# A helical minibinder against a GatB/YqeY domain protein

The starting design is a 71-residue minibinder that lays two helices against a largely helical face of its target, a GatB/YqeY domain-containing protein from a Syntrophomonadaceae bacterium. All structures and outcomes here are computed predictions, untested by experiment.

Target sequence: MALKDSLVADMKAVMKEGRDKTKLSVLRLLKTAVQYEEIEKNRELNDEEILEVIAREIKQRQDAIPDYQRANREEAVKKLREEIEYLQTYLPQQMTEDEIRDLVLQVIQETGATGPGDIGKVMKSIIPRTKGRADGRRVNNMVRQILESK

Starting design: MSSSSGSSAEREKRLASIKRALKFLAENAEDFKQDVAEYGGNPDIKEALEYNFRQSHEITSKKLAKLIEEL

In silico complex, binder last:
């Protein structure tokens, strides 16, 4: 099921259940953000592009929290955190440190990498396998750490 | 002066974006009416739908106006 179809289905479920106004609000705002990008690009977004919109919406809310905390706006902070939580459920399950380490070791073996000079070769192979499931900086740091420890 | 303001391809692209914005305005209004008819018996849901429709309509209408000004 395409991600856009999942969002539509979830909005219907929230309206039918009738309990979670915050979830309904954030999903409908997300729909608007996707439409805005589709107007800019003059085409439909694919799932990866929708995930980028979701990530941007999360970051905007995370960045706003400190200002509301300083203003003692606790109800607004609570609402922002709830919205972030709902948006995060659409992101792919993130790899754990152990999962990243295991994959890095596997790719190092597959590519024949032996030291820090081989980081580019390892990263070229590992990026497609971690796409959307691990922060690229974390993966790069793990690769560098392991190659340097040899 | 007018020769420096945009190519025919740029104008066609902008017209297509305008058409897409108009399409979304119409679709969003129809979806809003259907959702209120089906779920608006719950006053909390109705209020949320009305609020979100107004926000979405404002955002999309502003984008449309900007596209027309730049046409």
């Amino acid at each position: 099921m395409a991600l856009k179809d999942s969002l539509v289905a979830d909005m219907k479920a929230v309206m039918k259940e009738g309990r979670d106004k915050t979830k309904l609000s954030v999903l409908r705002l997300l729909k608007t953000a996707v439409q805005y990008e589709e107007i800019e690009k003059n085409r439909e977004l694919n799932d990866e592009e929708i995930l980028e919109v979701i990530a941007r919406e999360i970051k905007q809310r995370q960045d706003a929290i400190p200002d509301y905390q300083r203003a003692n706006r606790e109800e607004a902070v609570k609402k922002l955190r709830e919205e972030i939580e709902y948006l995060q459920t659409y992101l792919p399950q993130q790899m754990t440190e152990d999962e990243i380490r295991d994959l890095v070791l596997q790719v190092i073996q597959e590519t024949g990498a032996t030291g820090p000079g081989d980081i580019g070769k390892v990263m070229k192979s590992i990026i497609p396998r971690t796409k959307g499931r691990a922060d690229g900086r974390r993966v790069n740091n793990m690769v560098r750490q392991i190659l340097e420890s040899k | 002066m007018s020769s420096s303001s945009g190519s025919s391809a740029e104008r066609e692209k902008r017209l297509a974006s305008i058409k897409r914005a108009l399409k979304f305005l119409a679709e969003n209004a129809e979806d809003f009416k259907q959702d209120v008819a089906e779920y608006g018996g719950n006053p909390d849901i109705k209020e949320a739908l009305e609020y979100n429709f107004r926000q979405s309509h404002e955002i999309t209408s502003k984008k449309l106006a900007k596209l027309i000004e730049e046409l």

The binder's first helix runs from the target's Ile39, which it surrounds with Ser17, Arg20, Ala21 and Phe24, to the target's Met15. Its second helix returns past the target's Arg28, Thr32 and Tyr36. Each variant carries swaps in the binder and is compared with the working design, the best so far.

## Histidine in place of Phe24, phenylalanine in place of Asp31, glutamine in place of Thr60

Phe24 rests on the target's Gln35, Glu38 and Ile39, Asp31 pairs with its Lys31, and Thr60 grazes its Ile39. The variant is probably a looser binder than the working design. Gln60 hydrogen-bonds to the target's Gln35, but its Glu38 contact and Lys31 salt bridge are lost, which may outweigh the gain.

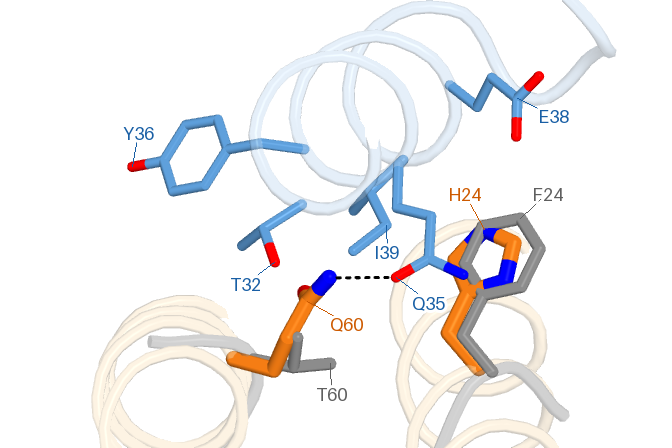
His24 and Gln60 near target Gln35 and Ile39, with old side chains gray, new ones orange and target residues blue. These views use one predicted model apiece and draw its polar contacts as dashes; the text follows the consensus of the predictions, so the two can differ.

## Aspartate in place of Ala21

Ala21 lies against the target's Ile39. Versus the working design, aspartate is predicted to bind far worse. The binder shifts, Asp21 hydrogen-bonds to the target's Tyr36, and Ser17 loses its hold. A charge probably cannot settle into this snug, nonpolar spot.

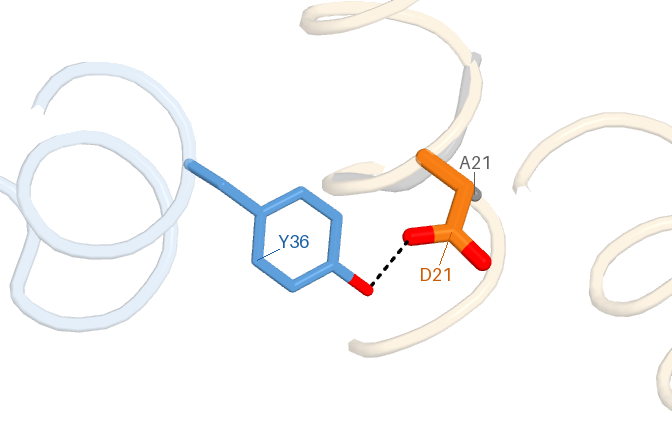
Aspartate in place of Ala21 beside target Tyr36, with the old binder overlaid on the new pose.

## Asparagine in place of Arg20, threonine in place of Phe24, arginine in place of Asp31

Arg20 covers the target's Glu38, Ile39, Asn42 and Arg43, Phe24 adjoins it, and Asp31 pairs with the target's Lys31. This mutant should bind far less avidly. No reliable placement emerges; reduced packing and charge repulsion could both contribute.

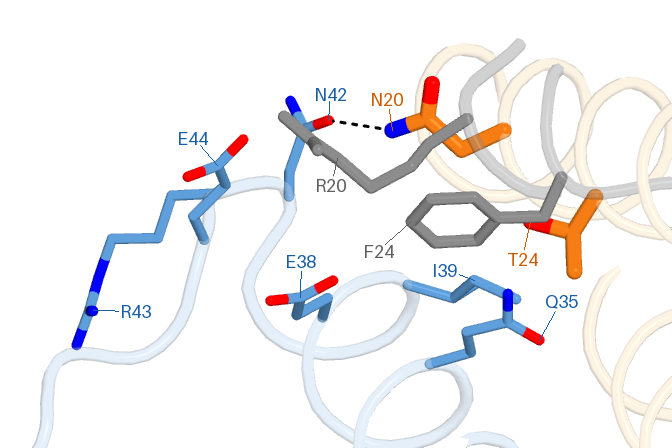
Asn20 and Thr24 near target Gln35, Glu38 and Ile39.

## Tyrosine in place of Ser17

Ser17 touches the target's Ile39 and hydrogen-bonds to its backbone. Tyrosine is thought to leave the binder much less able to bind. The complex has no dependable arrangement, perhaps because the ring cannot fit where serine's short hydroxyl does.

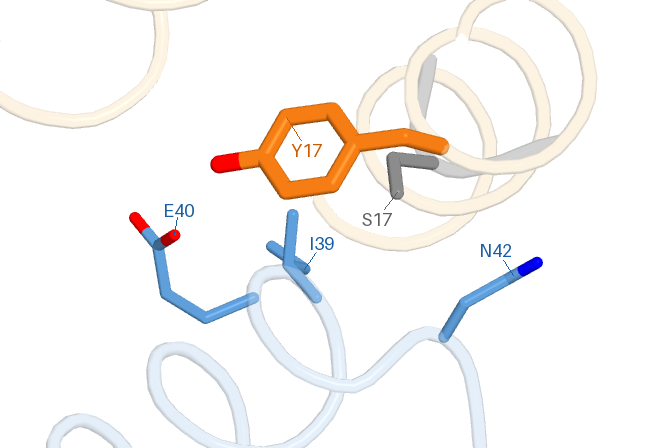
Tyrosine in place of Ser17 near target Ile39 and Asn42.

## Valine in place of Tyr39

The binder's Tyr39 lies across the target's Met15 and Lys16. It would seem that valine leaves predicted affinity far lower. Val39 reaches only Met15, and distant Ser17 loses its hold despite small gains elsewhere. The ring may steady the whole binder.

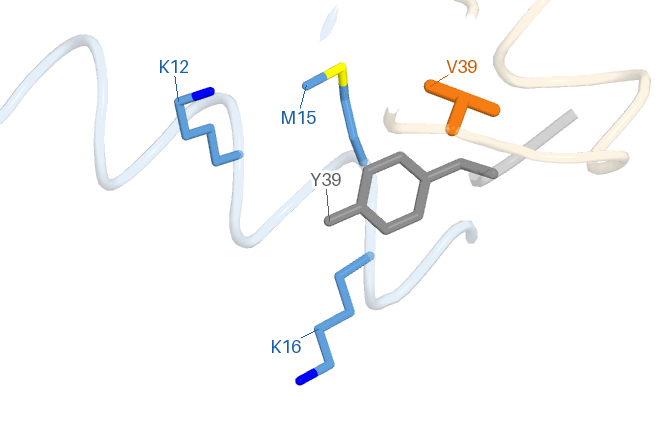
Valine in place of Tyr39 near target Met15 and Lys16.

## Aspartate in place of Ser17

Serine's hydrogen bond to the target's Ile39 backbone is again at stake. The swap is expected to destabilize the complex severely. No convincing pose remains. Aspartate is compact but, unlike serine, cannot ordinarily donate a hydrogen bond, which may be what this site needs.

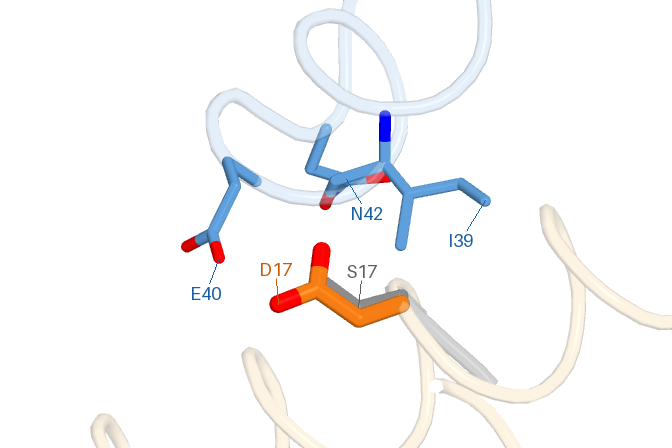
Aspartate in place of Ser17, overlaid on the earlier pose near target Ile39 and Glu40.

## Leucine in place of Asn42, tryptophan in place of Ile45, glutamate in place of Lys63

The binder's Asn42 hydrogen-bonds to the target's Gly18 backbone. Ile45 meets the target's Met15, Gly18 and Leu24, and Lys63 meets its Tyr36 and Ile39 while pairing with Glu40. The combination is probably much looser. Leu42 makes no lasting contact, Trp45 moves toward the target's Gly18 to Lys21, and Glu63 faces Glu40's like charge. Any of these could hurt.

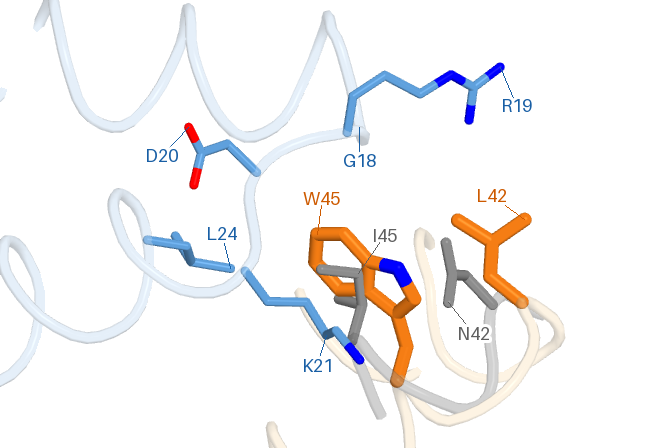
Trp45 and Leu42 near target Gly18 to Lys21, with the old binder overlaid on the new pose.

## Leucine in place of Lys63

Lys63 combines packing on the target's Tyr36 and Ile39 with a salt bridge to its Glu40. Versus the working design, leucine is predicted to bind better. The bridge disappears but the packing stays, suggesting that nonpolar cover is worth more here than a charge pair. Leu63 joins the working design.

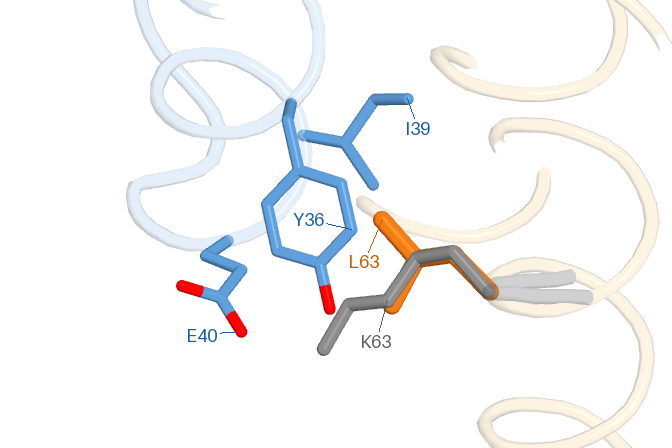
Leucine in place of Lys63 near target Tyr36, Ile39 and Glu40.

## Methionine in place of Ala21, leucine in place of Tyr39, phenylalanine in place of Ser56

Ala21 touches the target's Ile39, Tyr39 its Met15 and Lys16, and Ser56 hydrogen-bonds to its Thr32. This mutant should bind much less avidly. Its placement is uncertain. Enlarging small contact residues may crowd the interface, though losing the tyrosine could also matter.

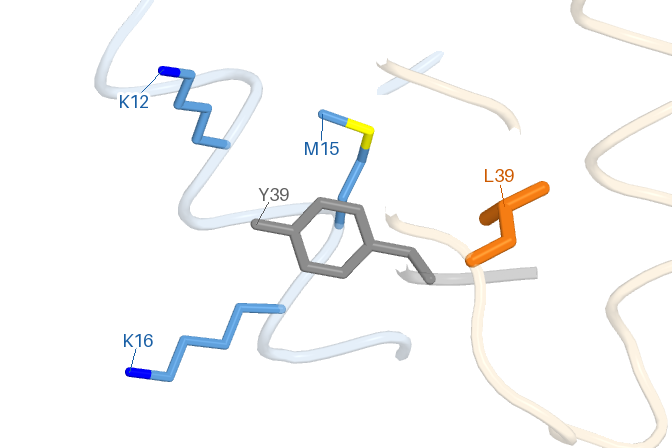
Leucine in place of Tyr39, overlaid on the earlier pose near target Met15 and Lys16.

## Tyrosine in place of Ser17, lysine in place of Ile59, isoleucine in place of Leu67

Ser17 bonds to the target's Ile39, Leu67 brushes that residue, and Ile59 rests on the target's Thr32 and Tyr36. The variant is thought to be far less able to bind. No trustworthy pose appears. Tyr17 did this alone, so little can be learned about the other swaps.

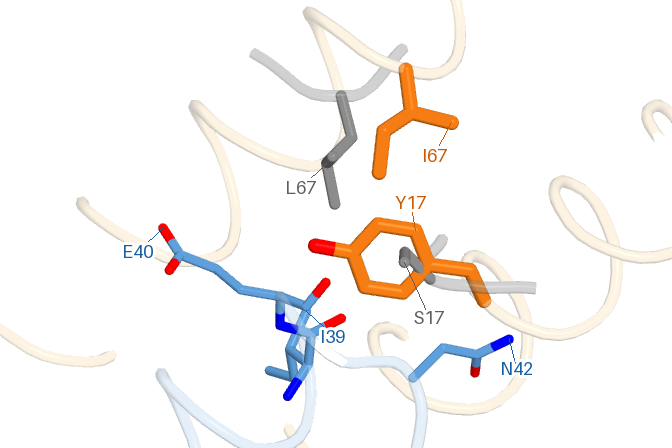
Tyr17 and Ile67 near target Ile39, Glu40 and Asn42.

## Leucine in place of Ile45

Ile45 now touches the target's Met15 and Gly18. Leucine would seem to leave predicted affinity about where it was. It keeps the Met15 contact, as suits a similarly sized nonpolar residue. The working design retains isoleucine.

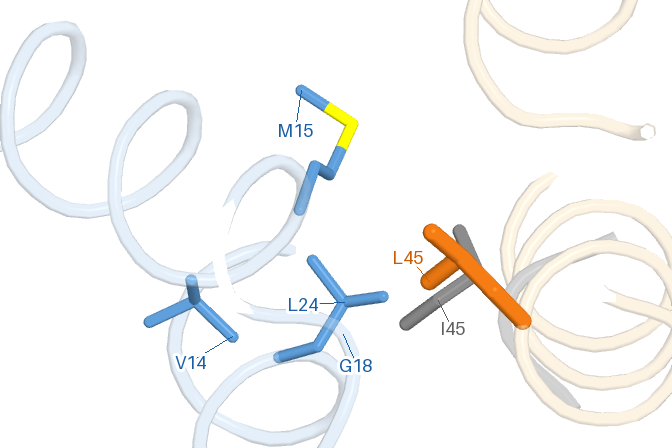
Leucine in place of Ile45 near target Met15 and Gly18.

## Proline in place of Arg20

Arg20 spans the target's Glu38, Ile39, Asn42 and Arg43. Proline is expected to destabilize the complex greatly. It only skims the target's Ile39 and Asn42, and probably also strains the binder's helix.

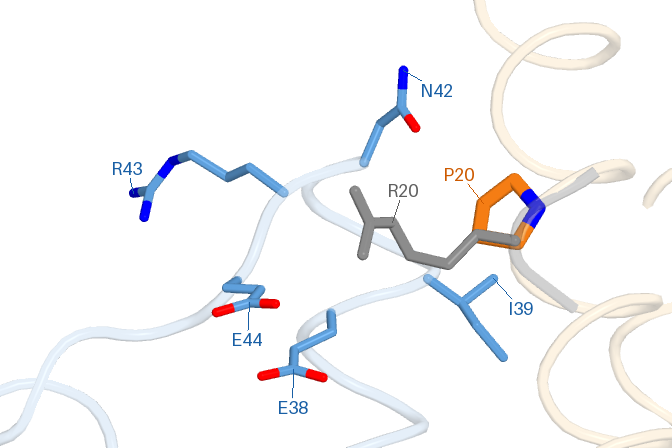
Proline in place of Arg20 near target Glu38, Ile39 and Asn42.

## Arginine in place of Asn52

Asn52 leans on the target's Arg28. The variant is probably indistinguishable from the working design. Arg52 hydrogen-bonds to the target's Ser25 and reaches its Leu29, but a positive charge beside Arg28 may cancel the benefit. Asparagine stays.

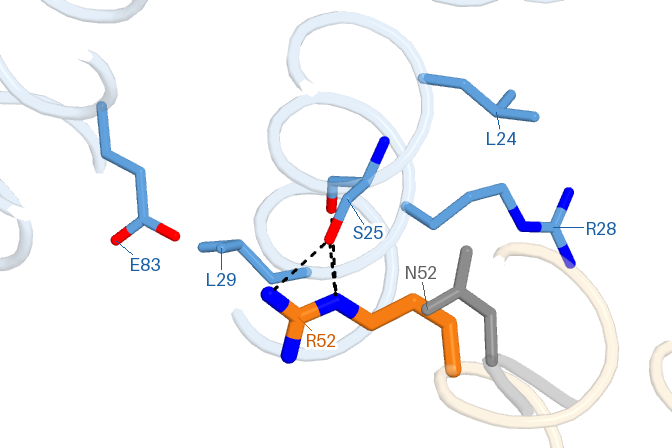
Arginine in place of Asn52 near target Ser25, Arg28 and Leu29.

## Tyrosine in place of Ile59

Ile59 sits against the target's Thr32 and Tyr36. Versus the working design, tyrosine is predicted to bind far worse. The binder finds no credible position, suggesting that the ring is too bulky here.

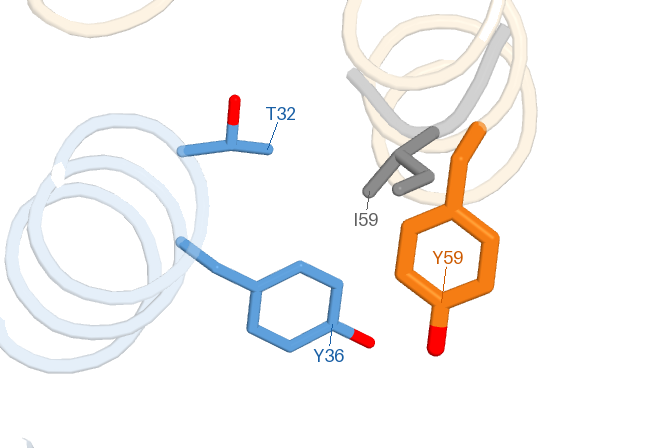
Tyrosine in place of Ile59, overlaid on the earlier pose near target Thr32 and Tyr36.

## Methionine in place of Phe24

Phe24 covers the target's Gln35, Glu38 and Ile39. The methionine mutant should bind less avidly. Like histidine earlier, it misses Glu38, so the broad phenyl ring apparently fills this surface better.

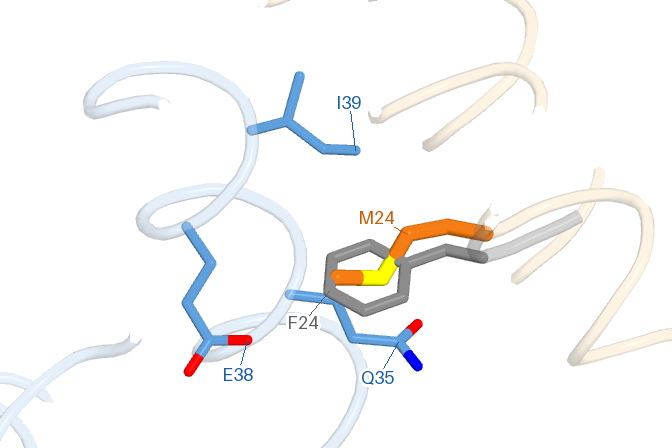
Methionine in place of Phe24 near target Gln35, Glu38 and Ile39.

## Glutamate in place of Asp44

Asp44 touches the target's Lys21. The variant is thought to be just as able to bind. Glu44 keeps the charge but scarcely meets the lysine, so this contact seems to matter little. The swap is not carried forward.

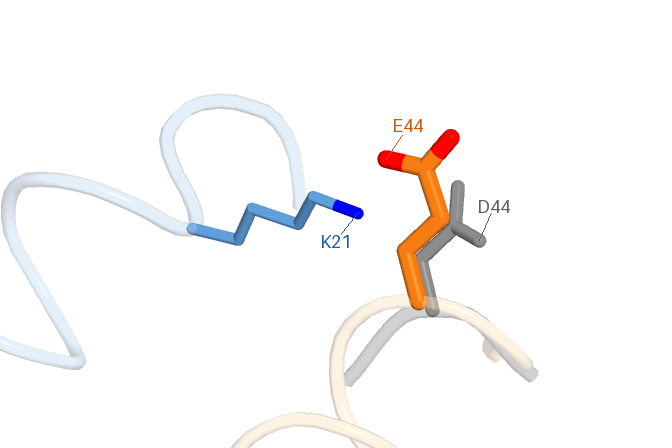
Glutamate in place of Asp44 beside target Lys21.

## Phenylalanine in place of Leu49

Leu49 contacts the target's Met15 and Arg28. It would seem that phenylalanine leaves predicted affinity much lower. The ring trades Arg28 for the target's Leu24, while the binder's Ile45 loses Met15. Crowding is plausible, but these modest changes do not explain so large a drop.

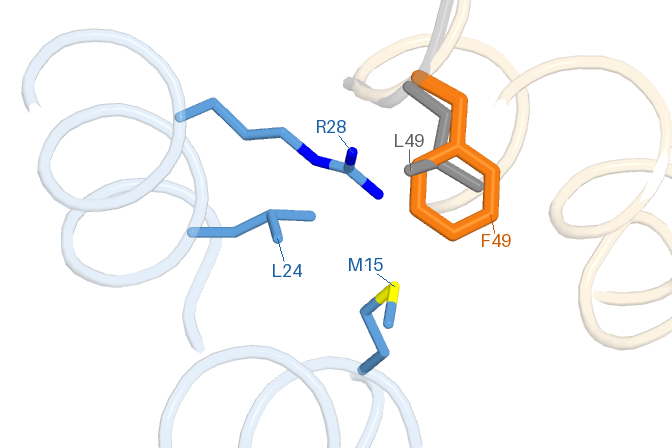
Phenylalanine in place of Leu49 near target Met15, Leu24 and Arg28.

## Tryptophan in place of Arg20, methionine in place of Ile45, isoleucine in place of Thr60

Arg20 spans the target's Glu38, Ile39, Asn42 and Arg43, Ile45 meets its Met15 and Gly18, and Thr60 grazes its Ile39. Together the swaps are expected to stabilize the complex. Trp20 keeps arginine's contacts and hydrogen-bonds to the target's Asn42 backbone. Met45 extends to the target's Leu24, and Ile60 settles on its Thr32 and Ile39. Fuller nonpolar packing probably helps, though no single swap can be credited. All three enter the working design.

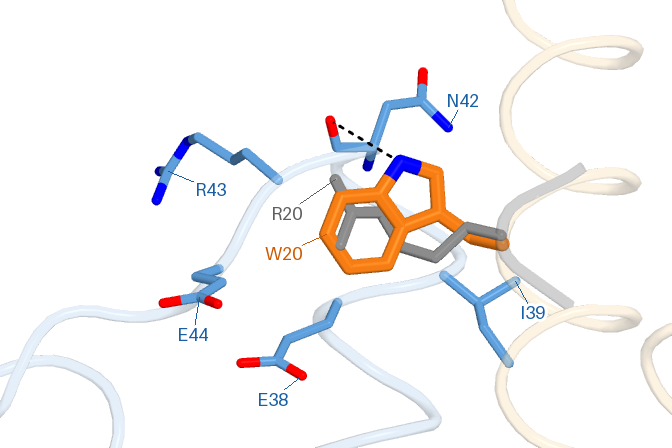
Tryptophan in place of Arg20 near target Glu38, Ile39, Asn42 and Arg43.

## Glutamine in place of Asn28

Asn28 hydrogen-bonds to the target's Gln35. The variant probably binds about as tightly as the working design. The longer amide makes the same bond, which likely explains the tie. Asparagine is kept.

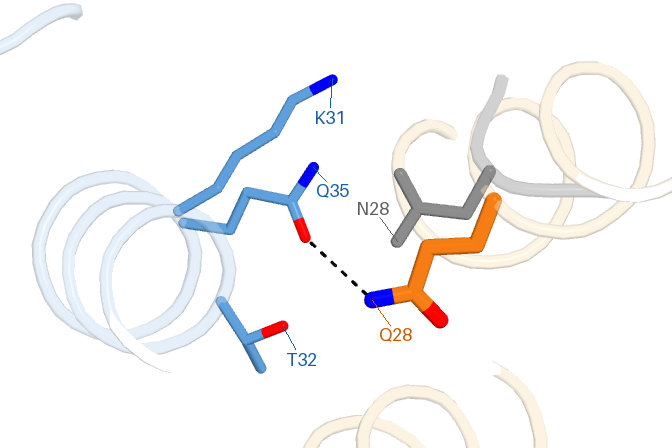
Glutamine in place of Asn28 near target Gln35.

## What the target wants from a binder

The best design carries Trp20, Met45, Ile60 and Leu63, and is predicted to bind better than the starting design, with a confidently modelled interface.

Final design: MSSSSGSSAEREKRLASIKWALKFLAENAEDFKQDVAEYGGNPDMKEALEYNFRQSHEIISKLLAKLIEEL

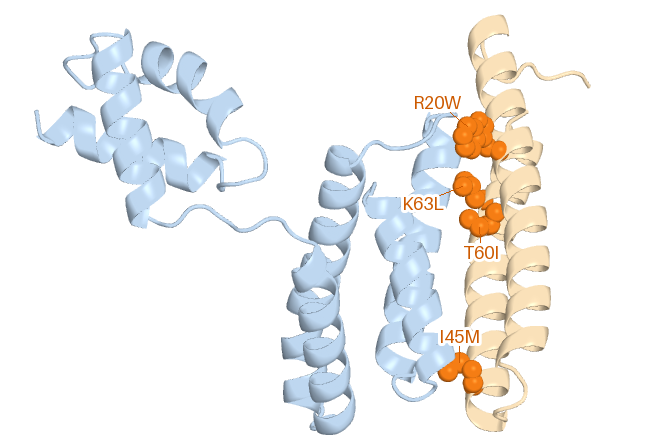
The final complex, with the target pale blue, the binder pale orange and changed side chains as orange spheres.

The predictions favor a binder that encloses the target's Ile39, using a small hydrogen-bond donor at binder position 17, alanine at 21, phenylalanine at 24 and leucine at 63. Tryptophan at 20, methionine at 45 and isoleucine at 60 are favored as a set. Isoleucine at 59 suits the target's Thr32 and Tyr36, while tyrosine at 39 and leucine at 49 suit its Met15. Binder positions 28, 44 and 52 tolerate the polar alternatives tried.

The predictions disfavor aspartate at binder positions 17 and 21, aromatic rings at 17, 49 and 59, proline at 20 and valine at 39. Overall, they favor closely fitted nonpolar packing, and an added hydrogen bond alone is no assurance of improvement.